Client: The target is the putative S-adenosyl-L-methionine-dependent methyltransferase TehB, from Gammaproteobacteria.

Target sequence: MSHIVIPSHWRVKRSTPFFTKDNIPPSLLTHHNTAEGIYGQICVMQGTVIFYGFADEQATEPEKRIVINAGEFAVSPPQYWHRVELSEDAQFNINFWSEKDHEGSKVMQQSKIHNQPIENLFEDTDR

Starting minibinder: MTEKEVKRDIKVLISLKKLLKKGLIKGYRKTLKKNGTVTKEDFLTILLDVVYGLLGDGKLTDDEYNTILRHEVAVFTYFYRVFSSKKMQKFLRQ

Folding the sequences together gives this model.
């Protein structure tokens, strides 16, 4: 059974358009981060997105490498320096979340990479 | 997330299924008329536009919007599978 890693008390602040290699903002392909309190949910619907995490803005060697395949998402914590790399057929978007009135979501960072969507979410309702 | 929270989210998504499907049919047909085809990339754009539009029209609460996006990958996977079926494709092109 897949686990859902976005806490129910988080609120989405913004969603990007869908990106491909042809329209992705160049800043996502180089070191960047999010503001304090803002988590990035990278939702991959086709191809592969590779997430590279860095100890700081100037680091040239990644400390973290996460492969995000179609049907998966991963969550980048606030203020974490990272970049992405796309397969030729990658299609994905990013949702940005904030905590409402709760402290950090340490559990999300530890389990995000292995979560899969619930395959049969609507299956029984069509019958 | 707790088992109760997951069950609650599923109930919310089931309750929104018809509203989302109706919006997706409309968006799919509009794109099909404009472009002659609907790619997977087009369908992803349609889904996000429909959900955002329903929020802006007051047809989704903030909680419902958050619930859809929390499960975006599952929602997309389900509807893309449904809309890719031969039965649905025949209906969409009428």
């Amino acid at each position: 059974m897949s686990h859902i890693v976005i806490p129910s008390h988080w609120r989405v602040k913004r969603s990007t358009p869908f990106f491909t290699k042809d329209n992705i903002p160049p800043s996502l392909l180089t070191h960047h981060n999010t503001a304090e309190g803002i988590y990035g949910q990278i939702c991959v619907m086709q191809g592969t997105v590779i997430f590279y995490g860095f100890a700081d803005e100037q680091a040239t060697e990644p400390e973290k490498r996460i492969v995000i395949n179609a049907g998966e998402f991963a969550v980048s914590p606030p203020q974490y320096w990272h970049r992405v790399e796309l397969s030729e057929d990658a299609q994905f978007n990013i949702n940005f979340w904030s905590e409402k009135d709760h402290e950090g979501s340490k559990v999300m960072q530890q389990s995000k990479i292995h979560n899969q969507p619930i395959e049969n979410l609507f299956e029984d309702t069509d019958r | 997330m707790t088992e109760k929270e997951v069950k609650r989210d599923i109930k919310v998504l089931i309750s929104l299924k018809k509203l989302l499907k109706k919006g997706l049919i409309k968006g799919y047909r509009k794109t099909l008329k404009k472009n002659g085809t609907v790619t997977k990339e087009d369908f992803l754009t349609i889904l996000l536009d429909v959900v955002y539009g329903l929020l802006g029209d007051g047809k989704l609460t903030d909680d419902e919007y958050n619930t859809i996006l929390r499960h975006e990958v599952a929602v997309f996977t389900y509807f893309y599978r449904v809309f890719s079926s031969k039965k649905m494709q025949k209906f969409l092109r009428q």

Consultant: Every structure and binding outcome here is computed rather than measured.

Client: Tell me plainly whether the first step, p.Lys17Gly in the binder, helps or harms binding.

Consultant: It harms predicted binding severely, so the starting design remains the incumbent. Lys17, in binder helix 1, rests against target Phe122, hydrogen-bonds to Thr125 and forms a salt bridge with Asp126. With glycine, the binder cannot be placed reliably on the target. Losing those side-chain interactions is a plausible cause, and glycine may also destabilize the helix.

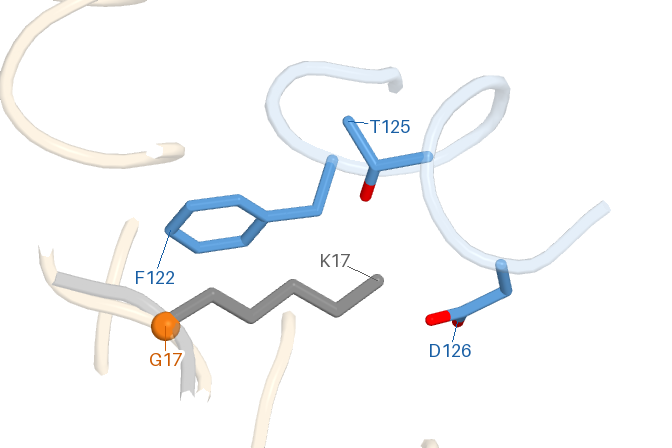
The p.Lys17Gly variant is laid onto the earlier pose, with the old side chain gray, the new residue orange, and target Phe122, Thr125 and Asp126 blue. The close-ups each come from a single predicted structure, whose polar contacts are dashed; the text goes by what most predictions agree on, which may be fewer bonds.

Client: Is the p.Ala74Arg variant predicted to strengthen or weaken binding?

Consultant: Neither; predicted binding stays about the same, and alanine is retained. Ala74, in binder helix 3, only grazes target Ile118 and Leu121. Arginine finds no lasting partner despite its reach, while binder Ile14 loses touch with target Thr125.

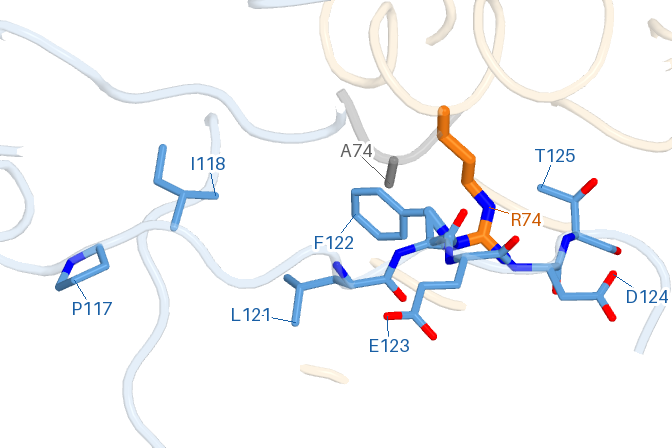
The p.Ala74Arg replacement is shown near target Ile118, Leu121 and Thr125.

Client: Say what p.Leu44Tyr does to the interaction.

Consultant: It greatly loosens the modelled interaction and is dropped. Leu44, in binder helix 2, sits against the hydrophobic side chains of target Phe18 and Met45. The tyrosine variant has no dependable bound arrangement, which suggests that a larger ring with a polar tip fits this patch poorly.

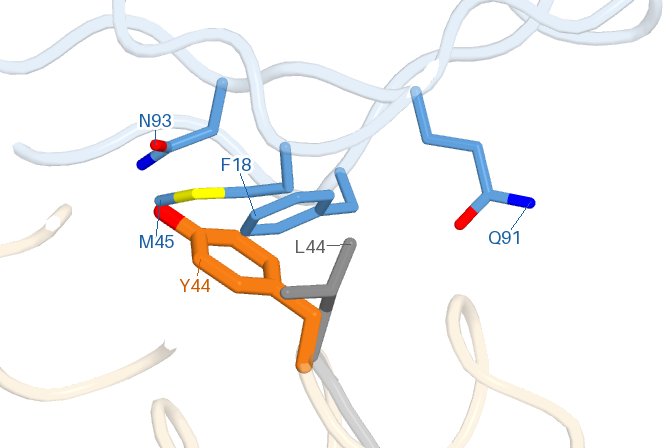
The p.Leu44Tyr variant is laid onto the earlier pose beside target Phe18, Met45, Gln91 and Asn93.

Client: What's the likely effect of p.Lys40Arg?

Consultant: A loss in predicted binding, so lysine stays. Lys40, in binder helix 2, hydrogen-bonds to the backbone of target Met45. Arginine keeps that bond and adds another to target Gln91, and binder helix 1 gains some packing. These contacts don't explain the loss.

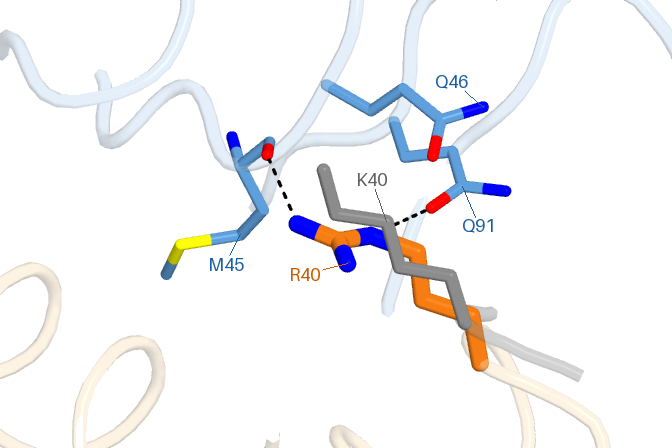
The p.Lys40Arg replacement is shown with target Met45, Gln46 and Gln91.

Client: Could p.Glu72Tyr boost the binder's affinity?

Consultant: No, it is expected to reduce binding sharply and is set aside. Glu72, in binder helix 3, lies against target Cys43 and Met45 and hydrogen-bonds to Asn95. Tyrosine touches target Met45 and Asn93 but gives up that bond and the Cys43 contact. Binder Arg70 also gains a bond to the backbone of target Ser8, yet comes close to the like charge of target Arg11. The lost bond and possible repulsion may both contribute.

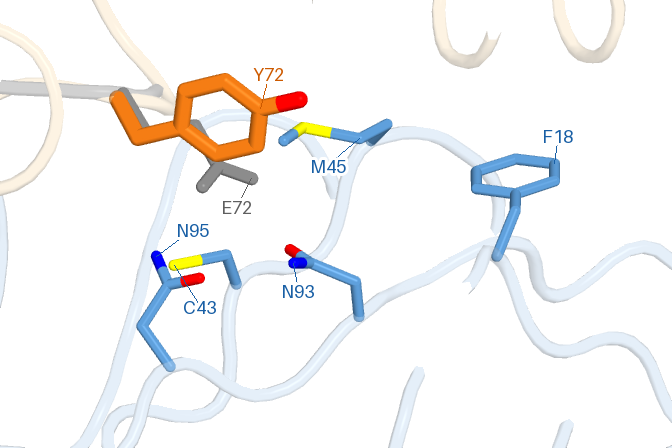
The p.Glu72Tyr replacement is shown among target Cys43, Met45, Asn93 and Asn95.

Client: Does the p.Val73Leu variant bind less well than the incumbent?

Consultant: Yes, it is predicted to bind less well, so valine remains. Val73, in binder helix 3, nestles against target Cys43, Met45 and Gly71. Leucine also reaches target Glu72 and Phe73, but the binder's own Glu72 comes away from target Cys43. The longer side chain may crowd this spot.

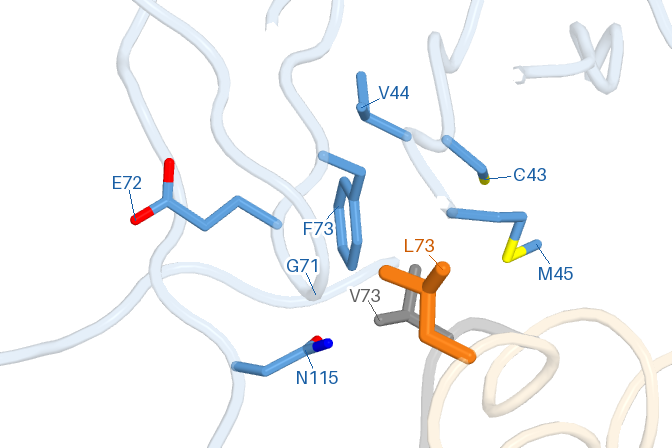
The p.Val73Leu replacement is shown against target Cys43, Met45, Gly71, Glu72 and Phe73.

Client: Tell me plainly whether p.Tyr65Phe helps or harms.

Consultant: It helps predicted binding, and this variant becomes the incumbent. Either ring at this position in binder helix 3 contacts target Val12. With the hydroxyl gone, binder Tyr52 settles against target Ser15 and hydrogen-bonds to its side chain and backbone. A purely hydrophobic ring may suit the valine better while letting Tyr52 engage.

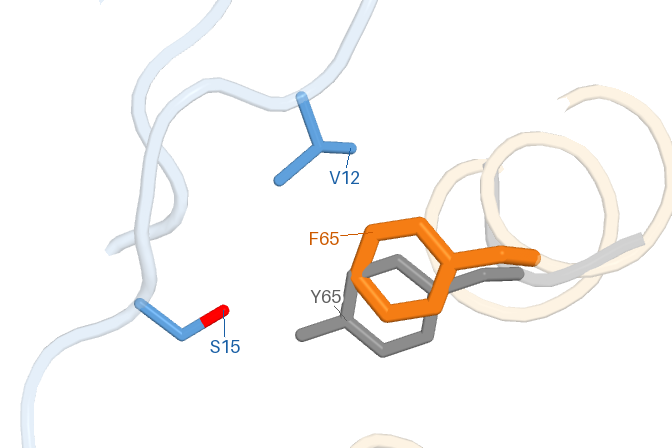
The p.Tyr65Phe replacement is shown beside target Val12 and Ser15.

Client: Is adding p.Ile14Leu predicted to strengthen or weaken binding?

Consultant: Neither; computed binding is much the same, and the incumbent stands. Ile14, in binder helix 1, touches target Phe122 and Thr125. Leucine keeps only Phe122, and binder Tyr78 loses its hydrogen bond to target Asp126. Preserving the hydrophobic contact may be enough here.

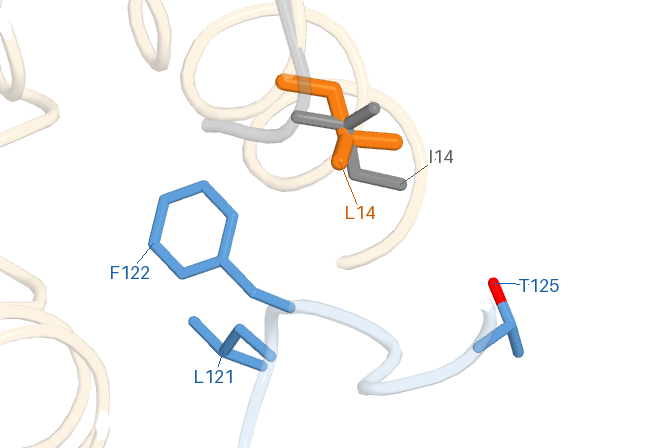
The p.Ile14Leu replacement is shown with target Leu121, Phe122 and Thr125.

Client: Say what p.Glu72Gln does to the interaction.

Consultant: It tightens the predicted interaction and is carried forward with p.Tyr65Phe. Glutamate at this helix 3 position contacts target Cys43 and Met45 and bonds to Asn95; glutamine trades that packing for hydrogen bonds to both Asn93 and Asn95. Binder Phe76 gains target Phe18, binder Leu48 moves from Phe18 to Ser15, and binder Arg70 loses a backbone bond to target Gln41. A neutral amide both donates and accepts hydrogen bonds, which probably suits the two asparagines better than charged glutamate or bulky tyrosine.

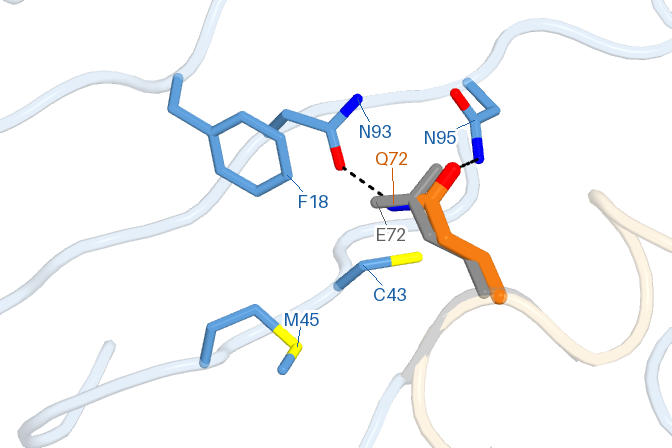
The p.Glu72Gln replacement is shown among target Phe18, Cys43, Met45, Asn93 and Asn95.

Client: What's the likely effect of p.Arg70Ile?

Consultant: A large predicted loss in binding, so arginine is kept. Arg70, in binder helix 3, lies along target Ile6, Ser8 and Trp97. Isoleucine retains only Trp97, though its backbone bonds to target Gln41. The binder shifts and, despite some new packing, its Lys40 and Asn66 lose their bonds to the backbones of target Met45 and Val12, respectively. Arginine's reach seems to help hold the whole binder in register.

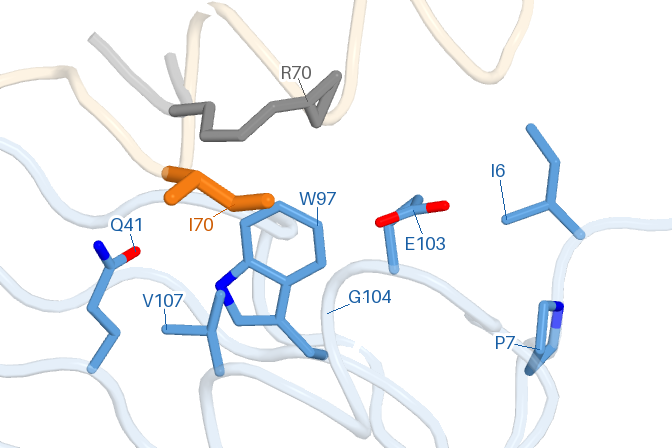
The p.Arg70Ile replacement is shown near target Ile6, Gln41 and Trp97.

Client: Could p.Asp62Arg boost binding?

Consultant: No, predicted binding falls steeply, and aspartate stays. Neither residue at this site in binder helix 3 makes a persistent target contact. Elsewhere some contacts form and others break, including binder Leu48 with target Ser15 and binder Phe76 with target Phe18. Target Arg11 is nearby, so swapping negative charge for positive may bring repulsion, though no direct contact establishes that.

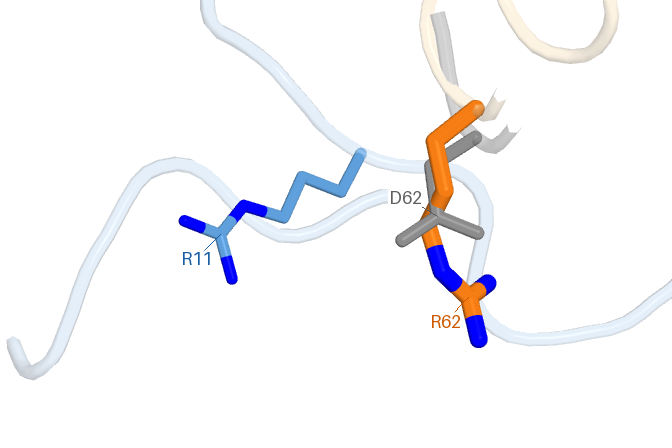
The p.Asp62Arg replacement is shown with target Arg11.

Client: Does the p.Glu41Leu variant bind less well than the incumbent?

Consultant: No, it is predicted to bind better, and the replacement joins the two already kept. Glu41, in binder helix 2, merely brushes target Phe18, Thr20, Asn23 and Gln91, whereas leucine sits against Phe18, Thr20 and Gln91. Among other changes, binder Leu48 regains target Phe18, while helix 3 loses contacts with target Ile118 and Leu121. A nonpolar side chain probably covers the aromatic patch more comfortably than a carboxylate, which prefers water.

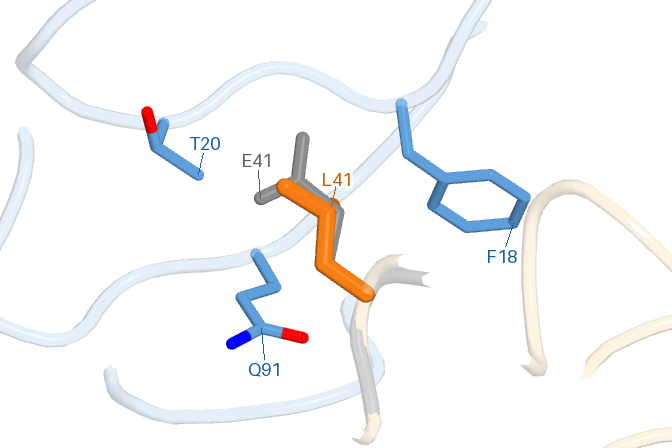
The p.Glu41Leu replacement is shown by target Phe18, Thr20 and Gln91, with the old binder laid onto the new pose.

Client: Plainly, does p.Lys26Gln help or harm?

Consultant: Neither, really, in the prediction, so it isn't adopted. Neither lysine nor glutamine at this spot in binder helix 1 holds on to the target, which may be why the charge matters little. Small packing gains elsewhere bring no clear benefit.

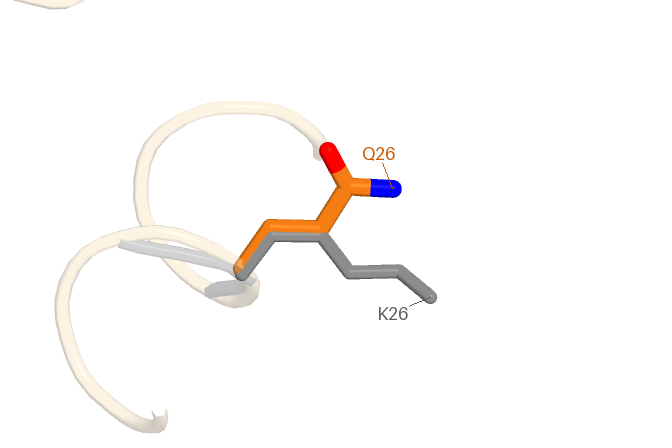
The p.Lys26Gln replacement is shown with the old binder laid onto the new pose and no target residue close enough to draw.

Client: Is p.Gly27Leu predicted to strengthen or weaken binding?

Consultant: Neither; predicted binding is about level, and glycine stays. This position in binder helix 1 has no stable target contact before or after, so the added hydrophobic bulk apparently has nothing to cover. Binder Met1 loses target Val5 without evident cost.

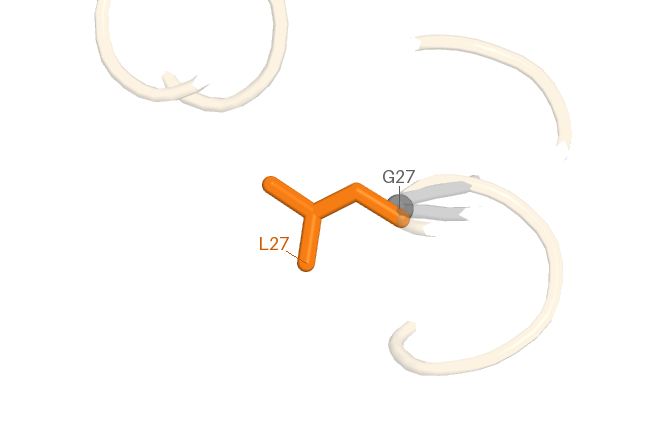
The p.Gly27Leu replacement is shown with the old binder overlaid on the new pose and no target residue nearby.

Client: Say what p.Leu41Phe does to the interaction.

Consultant: Nothing notable; the modelled interaction holds, and leucine is retained. Phenylalanine in binder helix 2 covers the same target residues, Phe18, Thr20 and Gln91, and adds a bond from its backbone to Gln91. With glutamate faring worse than leucine, hydrophobic character seems to matter more here than exact shape.

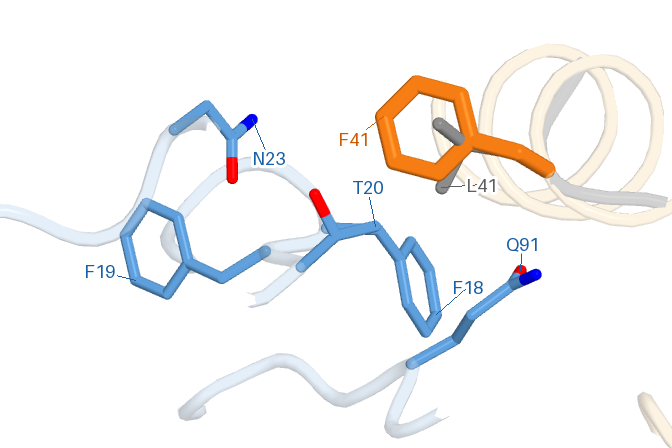
The p.Leu41Phe replacement is shown by target Phe18, Thr20 and Gln91, with the old binder laid onto the new pose.

Client: What's the likely effect of p.Asp57Lys?

Consultant: No real change in expected binding, so the incumbent remains. The binder shifts on the target, but neither side chain at this helix 2 position engages it steadily. Unlike binder position 62, this site has no close target neighbour, which may explain why reversing the charge is tolerated.

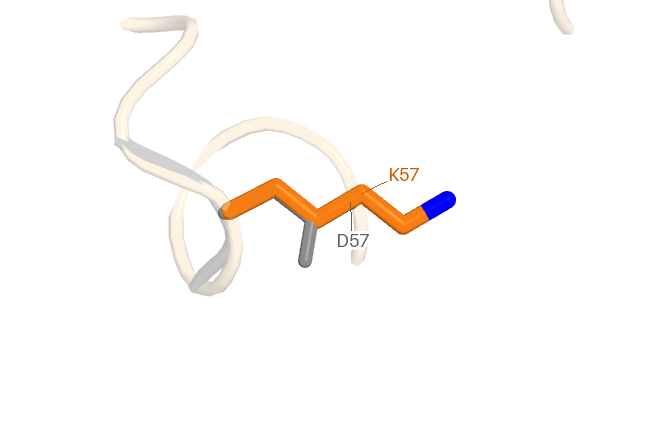
The p.Asp57Lys replacement is shown with the old binder laid onto the new pose and no target residue within drawing range.

Client: Could p.Gly53Ser boost affinity?

Consultant: No, computed binding stays level, and this step isn't carried forward. Neither glycine nor serine here in binder helix 2 finds a regular partner on the target. Binder Met1 moves from target Val5 to Ile4, and binder Ile10 meets target Leu121, to little apparent effect.

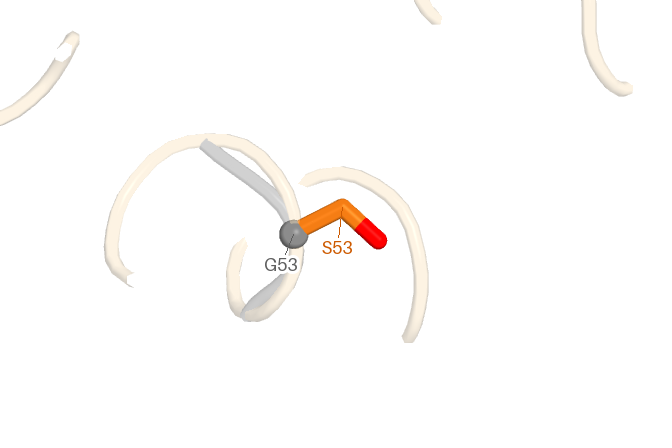
The p.Gly53Ser replacement is shown with the old binder overlaid on the new pose and no target residue close by.

Client: Which design comes out best overall?

Consultant: The one carrying p.Glu41Leu + p.Tyr65Phe + p.Glu72Gln. It is predicted to bind far better than the start, and its interface is modelled with confidence.

Final sequence: MTEKEVKRDIKVLISLKKLLKKGLIKGYRKTLKKNGTVTKLDFLTILLDVVYGLLGDGKLTDDEFNTILRHQVAVFTYFYRVFSSKKMQKFLRQ

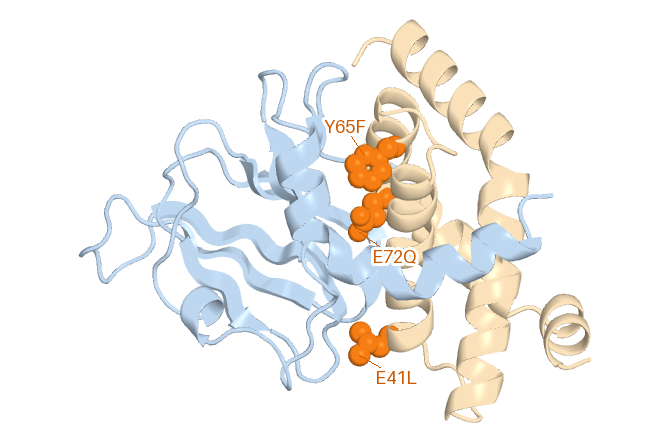
The whole final complex is shown with the target pale blue, the binder pale orange, and the side chains of binder Leu41, Phe65 and Gln72 as orange spheres.

Client: So what does this target want from a binder?

Consultant: The predictions favor an interface carried by binder helices 2 and 3, with hydrophobic side chains of fitting size. The binder's Leu41, Leu44, Leu48 and Phe76 gather around target Phe18, its Val73 meets target Cys43 and Met45, and its Phe65 and Leu69 cover target Val12. Position 41 accepts leucine or phenylalanine, while position 65 does better without the hydroxyl.

They also favor specific polar partners: binder Gln72 for target Asn93 and Asn95, binder Tyr52 for target Ser15, and binder Lys40 and Asn66 for the target's backbone. The binder's long Arg70 spans target Ile6, Ser8 and Trp97.

On the binder, the predictions argue against tyrosine at 44 or 72, leucine at 73, isoleucine at 70 and arginine at 40 or 62. Glycine at 17 is also costly, at least in the starting design. Replacements away from the target, at 26, 27, 53 and 57, offer little, and extra contacts alone are no assurance of stronger predicted binding.